# Nanobody substitutions against a YciI family protein

The target was a YciI family protein from Bacteroidota, possibly a single domain of it. The site comprised a helical face and a neighbouring strand.

Target sequence: MKEFMLLIRTQGDHLAELSPEQQQQHLKKVMTYMGGLMQSGKLNSAQPLDMEGVIISGAAGKLKDGPFNETKEVIAGYFLVQANSLEEAIQIAKENPVFEDGTGARIEVRPIKVMEGING

Starting nanobody (VHH) sequence: EVQLVESGGGLVQTGGSLRLSCTASGSFWGFRTYGWYRQVPGTQYELVAGIFPPKQPLYEDSVKGRFTISRDNAKNTLYLQMNSLKPEDTGMYYCAGILDWHMADSWGQGTQVTVSS

Co-folded model of the target and the binder:
């Protein structure tokens, strides 16, 4: 199997627009989603990310820090999954509960690059 | 690799109580997300209870008020206290760690809970 990164992109803090009850139901769905992937050996890692951050840019000696979310879209978290193909990884991504909340979410699915002597 | 061992299941009458335990190798229980899942054969796994720091514990609706999830860091153990058990609570119970760098792979063999009428 190969590893695929699922980057969860949302418009701002997608949970903040939900009631506390809706947030709990969302988290239950996320735990169920992760439990299924874990049981089938397809989940390697997942982490939520805070909304706060900075972007460091520029060149050596002239680095700048700036607003993290200039476009209001943020990476809210990630899933690192095992799949036999990109098509399977796409199906895993389509099942993610983030699409159920009407938040305008997008999931970016990227194969993990194997670099000899580092991760291969 | 982390190993999770569930215990404490058994046969109990309706209205009875059981306490499930889940012991992990190492310091697995830190600030990570953990949960108990259950399955009736032929059905999907369902989250029974979960710990999501810093949020309050989460419970499946049919167990709220009857089940309590807790942990004991000194014993490196996650617990599920099950009171007022009903026949529909019958199933195989598993603990799992979630949002771990290495260990989104740990379901044990589970512990059977059977609630008789």

Residues are numbered sequentially along each chain, without an antibody numbering scheme. All structures, and all gains, losses and ties in binding, were computed rather than measured. Each design was made from and compared with the incumbent, the best design up to that point.

## p.Tyr34Arg + p.Gly35Asp + p.Tyr59Arg + p.Ala96Ile

The binder's Tyr59 hydrogen-bonded through its backbone to target Lys28. Tyr34 and Ala96 grazed target Met31 and Met38, respectively, while Gly35 had no stable contact. The set was predicted to diminish binding and was dropped. No reliable pose emerged, but new charges near a methionine-rich surface may have been unfavourable.

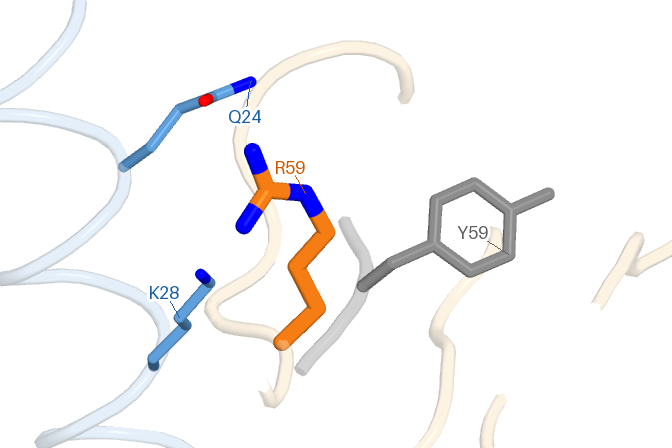
p.Tyr59Arg is overlaid on the earlier pose near Gln24 and Lys28, with the old side chain gray, the new one orange and target residues blue. Each close-up shows one of several predicted models, with close polar atoms joined by dashes; some don't hold up in repeat predictions, and the text doesn't count them.

## p.Gly50Ser + p.Tyr59Ser + p.Gly97Glu + p.Leu99Trp

Binder Gly50 and Gly97 lightly touched target Met31 and Met38, respectively, and the backbones of Tyr59 and Leu99 bonded to target Lys28 and Gln47. This design was also predicted to diminish binding. Its placement was uncertain, leaving the cause unresolved.

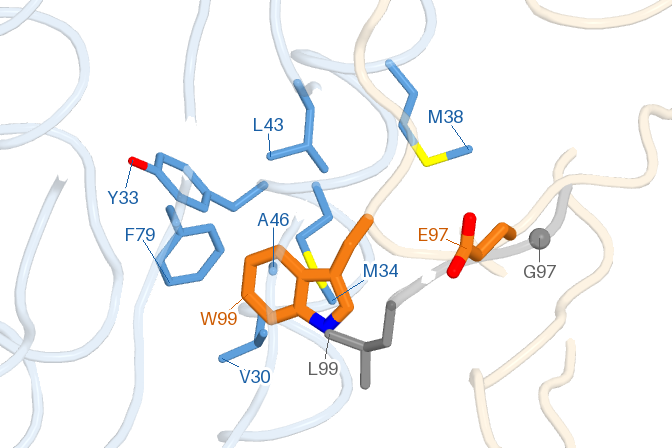
p.Leu99Trp and p.Gly97Glu are overlaid on the earlier pose near target Met34, Met38 and Ala46.

## p.Pro57Tyr + p.Leu58Tyr + p.Gly97Val + p.Leu99Gly

In CDR2, Pro57 brushed target Gln24, and Leu58 rested against target Gln24, Leu27 and Lys28. In CDR3, Gly97 skimmed target Met38 and Leu99 made its backbone bond. Predicted binding was about unchanged, so the incumbent stayed. Without a dependable pose, tolerance could not be distinguished from offsetting effects.

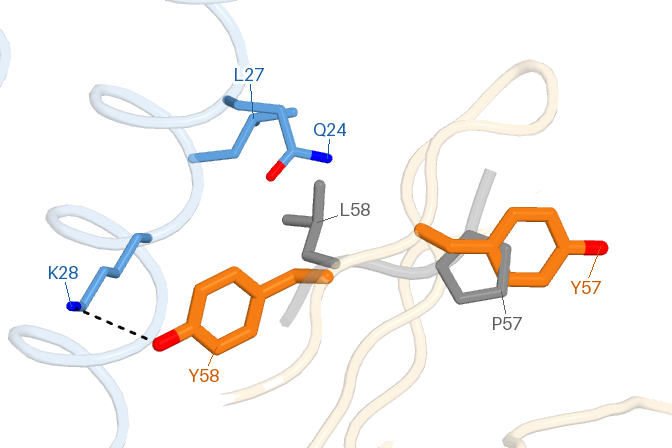
p.Leu58Tyr and p.Pro57Tyr are shown with target Gln24, Leu27 and Lys28.

## p.Leu99Val

This substitution alone shortened the CDR3 residue bonded to target Gln47. It was predicted to leave binding much the same and was not kept. The pose was unresolved, though a backbone bond plausibly depends little on its side chain.

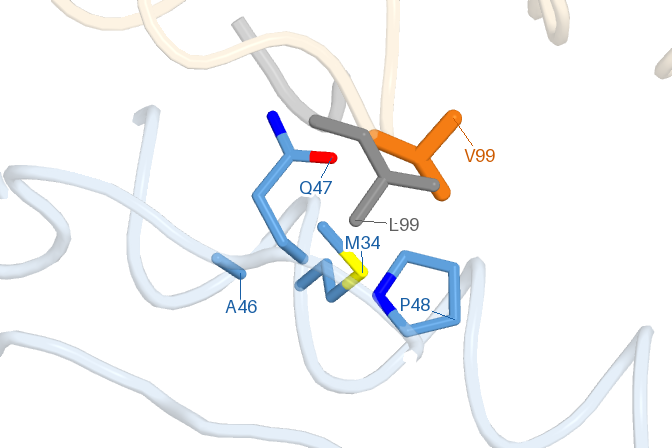
p.Leu99Val is shown with target Met34, Ala46, Gln47 and Pro48.

## p.Leu58Val

Binder Leu58 lay across Gln24, Leu27 and Lys28 on the target helix. Valine made little difference to predicted binding, and leucine stayed. Val58 still met target Gln24 and Leu27 but no longer Lys28, suggesting that this last contact was dispensable.

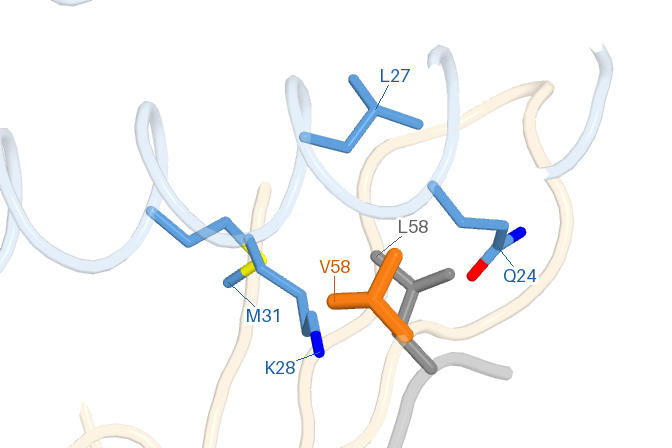
p.Leu58Val is shown with target Gln24, Leu27 and Lys28.

## p.Phe52Gly + p.Gly97Glu

The CDR2 ring of Phe52 covered target Leu27 and Met31, while Gly97 just reached target Met38. The pair was predicted to diminish binding and was discarded. No trustworthy pose was obtained. Either removing hydrophobic cover or putting a carboxylate near methionine could have been responsible.

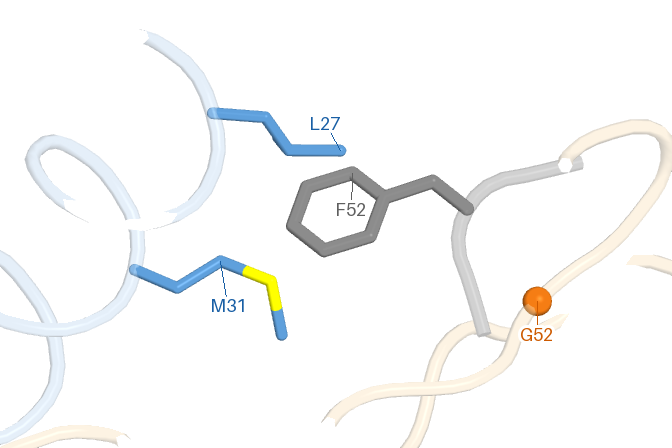
p.Phe52Gly is shown with target Leu27 and Met31.

## p.Ala104Lys

Ala104 in CDR3 sat against target Leu43. Lysine was predicted to boost binding, and this design became the incumbent. Lys104 only grazed target Asn44 and Gln82, while contacts from binder Leu47 to target Lys28 and binder Lys55 to target Gln23 disappeared. These changes did not explain the gain.

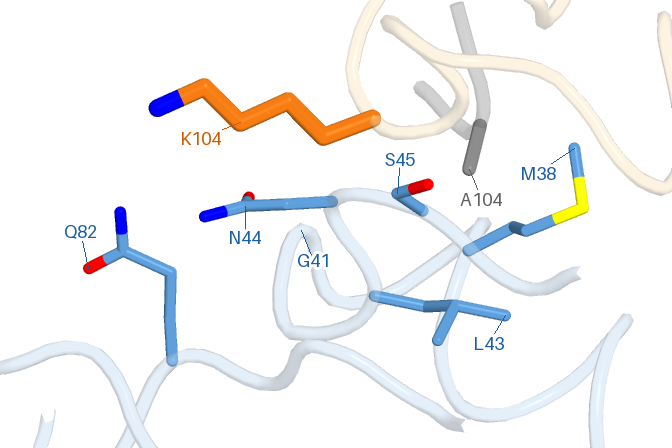
p.Ala104Lys is shown with target Leu43, Asn44 and Gln82.

## p.Thr33Phe + p.Pro57Ile

In the incumbent, CDR1 Thr33 had no persistent contact and Pro57 only brushed target Gln24. Together, the substitutions were predicted to boost binding, and both were carried forward.

Phe33 settled against target Met31, and the Ile57 backbone hydrogen-bonded to target Gln24. Binder Trp101 gained contact with target Met34 and a backbone bond with target Ala46. Binder Leu47 traded its contact with target Met31 for a bond to target Thr32, and Ile98 left target Met34. Aromatic rings suit methionine, and replacing proline frees a backbone NH, so either substitution could have helped.

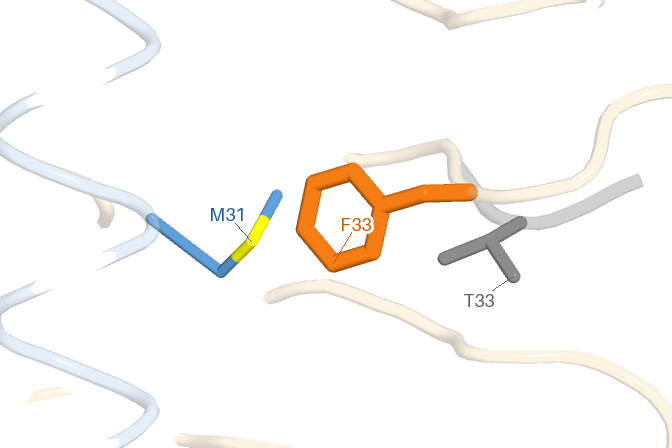
p.Thr33Phe is shown with target Met31, with the old binder overlaid on the new pose.

## p.Arg32Tyr

Arg32 in CDR1 had no lasting contact with the target. Tyrosine was predicted to diminish binding and was set aside. It only skimmed target Ala46, while binder Trp101 lost its hold on target Met34 and Ala46. With this CDR3, the ring apparently cost more than it supplied.

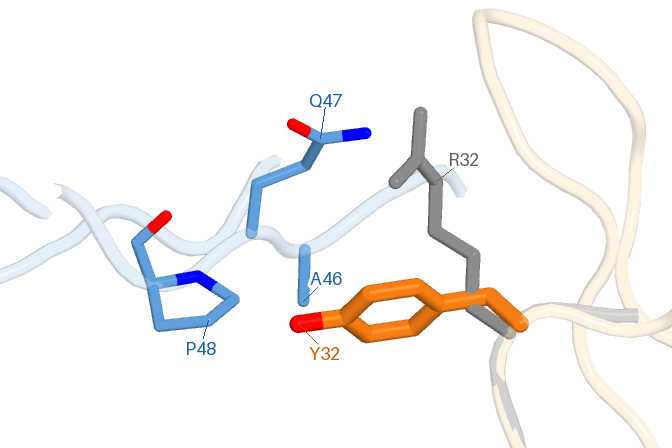
p.Arg32Tyr is shown with target Ala46, Gln47 and Pro48, with the old binder overlaid on the new pose.

## p.Phe52Ile + p.Leu58Phe + p.Tyr59Phe + p.His102Ala

Binder Phe52, Leu58 and Tyr59 engaged the target helix between Gln24 and Met31, and His102 lightly touched target Asn44 and Ser45. The combination was predicted to diminish binding sharply and was dropped. It yielded no credible pose. The CDR2 replacements were all hydrophobic, so shape may have mattered as well as chemistry.

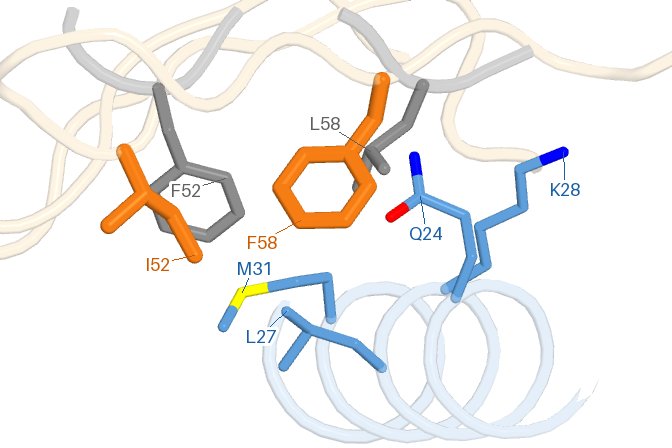
p.Leu58Phe and p.Phe52Ile are shown with target Gln24, Leu27, Lys28 and Met31.

## p.Arg32Tyr + p.Asp100Arg + p.Met103Gly + p.Asp105Met

Binder Arg32 and Asp100 lacked stable contacts, Met103 grazed target Asn44, and Asp105 lay against target Met38. This design was predicted to boost binding and took over as the incumbent.

Tyr32 now hydrogen-bonded to the backbone of target Ala46 and rested on target Gln47 and Pro48. The Arg100 backbone bonded to target Gln47, Gly103 paired backbone to backbone with target Ala46, and Met105 gave target Met38 a nonpolar partner. Binder Leu47 and Ile98 regained target Met31 and Met34, respectively, although Tyr45, Leu47 and Asp61 lost hydrogen bonds to the target helix.

Since tyrosine alone had been unfavourable, its value probably depended on the altered CDR3. Glycine may have let that loop approach the strand, but no CDR3 substitution here was tested separately.

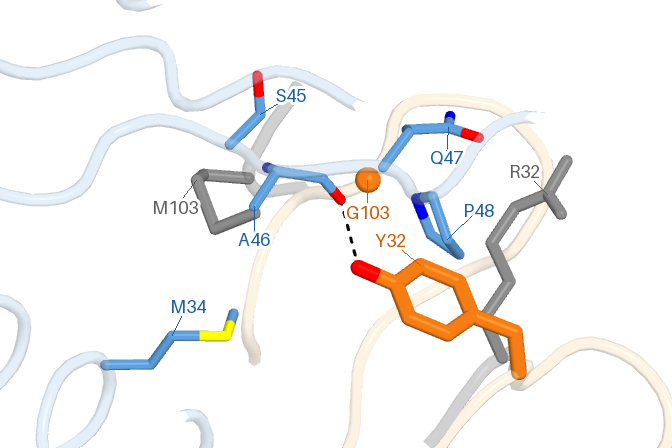
p.Met103Gly and p.Arg32Tyr are shown with target Ala46, Gln47 and Pro48, with the old binder overlaid on the new pose.

## p.Leu58Glu + p.Tyr59Asp + p.Arg100Leu + p.Lys104His

Binder Leu58 and Tyr59 met the target helix around Lys28, Arg100 bonded to target Gln47, and Lys104 skimmed target Asn44 and Ser45. These substitutions were predicted to diminish binding greatly and were not kept. The pose was uncertain. Acids might have complemented target Lys28, but they also removed nonpolar surface near target Leu27.

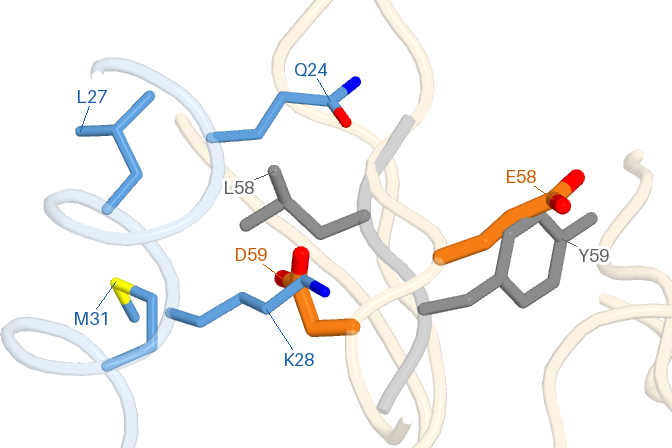
p.Leu58Glu and p.Tyr59Asp are overlaid on the earlier pose near target Gln24, Leu27 and Lys28.

## p.Gln56Ile + p.Leu58Ala

Gln56 in CDR2 leaned on target Leu27, and Leu58 spanned target Gln24, Leu27 and Lys28. The incumbent stayed, as the pair was predicted to diminish binding markedly. Ile56 still met target Leu27, but Ala58 retained only target Lys28, and framework Trp107 left target Gly35. Alanine may have been too small to preserve the contacts that valine had kept.

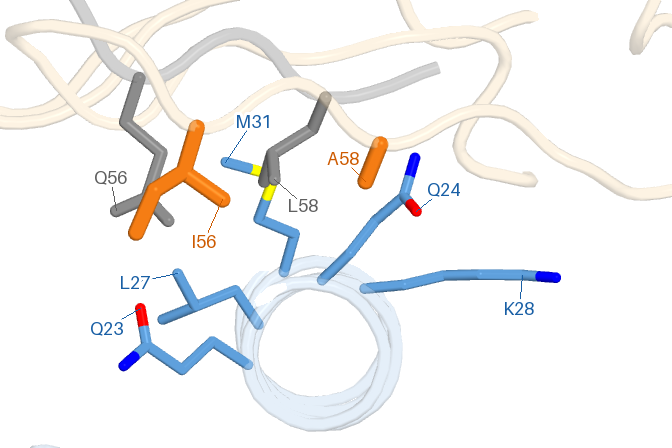
p.Leu58Ala and p.Gln56Ile are shown with target Gln24, Leu27 and Lys28.

## p.Tyr34Met + p.Ile98Leu

Binder Tyr34 had no regular contact, while Ile98 sat against target Met34. The design was predicted to diminish binding and was discarded. The new binder methionine made no stable contact either, and Leu98 still met target Met34. Met105 gained target Met34 and Leu43, but Tyr32 lost its bond to target Ala46, which may have outweighed the added packing.

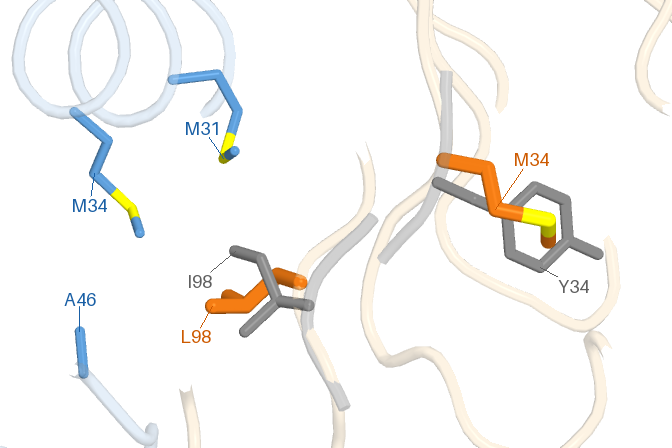
p.Ile98Leu and p.Tyr34Met are shown with target Met31, Met34 and Ala46.

## p.Phe52Ser + p.Gln56Ile

Binder Phe52 and Gln56 both touched target Leu27, with Phe52 also covering target Met31. This pair was predicted to diminish binding severely and was dropped. Ile56 kept its contact, but Ser52 had no stable partner. Binder Ile57 lost its bond to target Gln24, and Trp107 again left target Gly35. Removing the ring was a likely cause, although p.Gln56Ile had now appeared in both this and an earlier large decline.

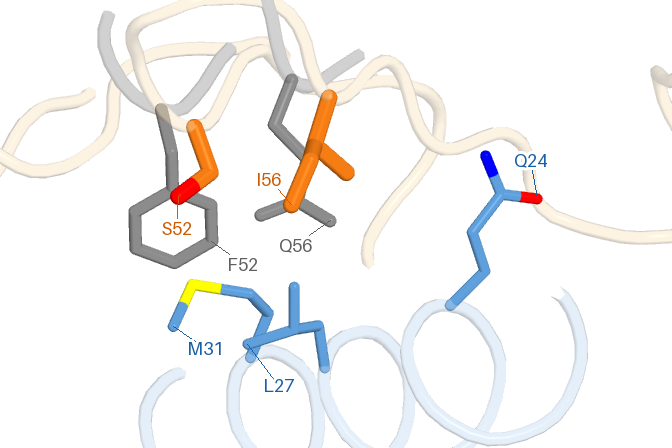
p.Gln56Ile and p.Phe52Ser are shown with target Gln24, Leu27 and Met31.

## p.Tyr32Met + p.Phe33Trp + p.Arg100Ile + p.Gly103Ile

Binder Tyr32, Arg100 and Gly103 held the target strand around Ala46 and Gln47, while Phe33 covered target Met31. The set was predicted to diminish binding steeply and was not adopted. No reliable pose was found. Losing the tyrosine hydroxyl or crowding the strand with isoleucine could have contributed.

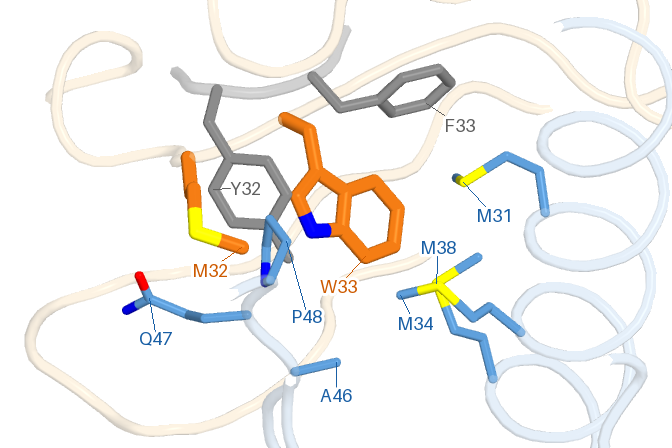
p.Tyr32Met and p.Phe33Trp are shown with target Met31, Ala46, Gln47 and Pro48.

## The resulting design and what the predictions favored

The best design combined p.Arg32Tyr + p.Thr33Phe + p.Pro57Ile + p.Asp100Arg + p.Met103Gly + p.Ala104Lys + p.Asp105Met. It was predicted to boost binding greatly over the starting nanobody, with moderate confidence in its interface.

Final sequence: EVQLVESGGGLVQTGGSLRLSCTASGSFWGFYFYGWYRQVPGTQYELVAGIFPPKQILYEDSVKGRFTISRDNAKNTLYLQMNSLKPEDTGMYYCAGILRWHGKMSWGQGTQVTVSS

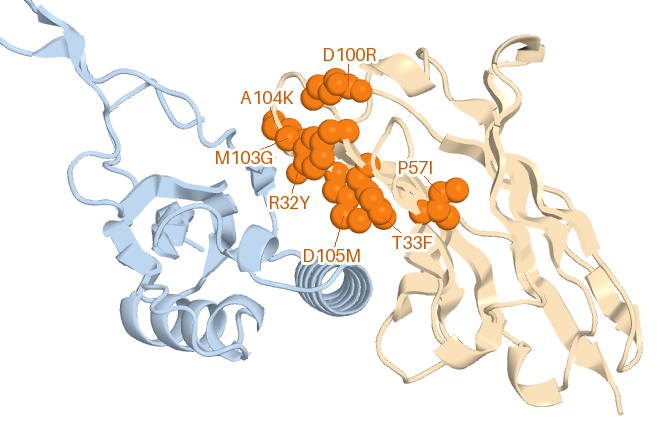
The final complex is shown with the target pale blue, the binder pale orange and side chains that differ from the start as orange spheres.

Along the target helix, the predictions favored aromatic and aliphatic cover. Binder Phe33, Tyr37, Leu47 and Phe52 surrounded target Met31, Ile98 met target Met34, and Met105 and Trp107 met target Met38. Binder position 58 suited a medium aliphatic side chain beside target Leu27, and Asp61 formed a salt bridge with target Lys28.

At the target strand, they favored hydrogen bonds to Ala46 and Gln47, supplied by Tyr32 together with a CDR3 carrying Arg100 and Gly103. Lysine was preferred to alanine at binder position 104, for unclear reasons.

The predictions argued against introducing Tyr32 without the CDR3 changes. On evidence from combined substitutions only, they also disfavored replacing Phe52, placing alanine or acid at binder position 58, and introducing Ile56 or Glu97.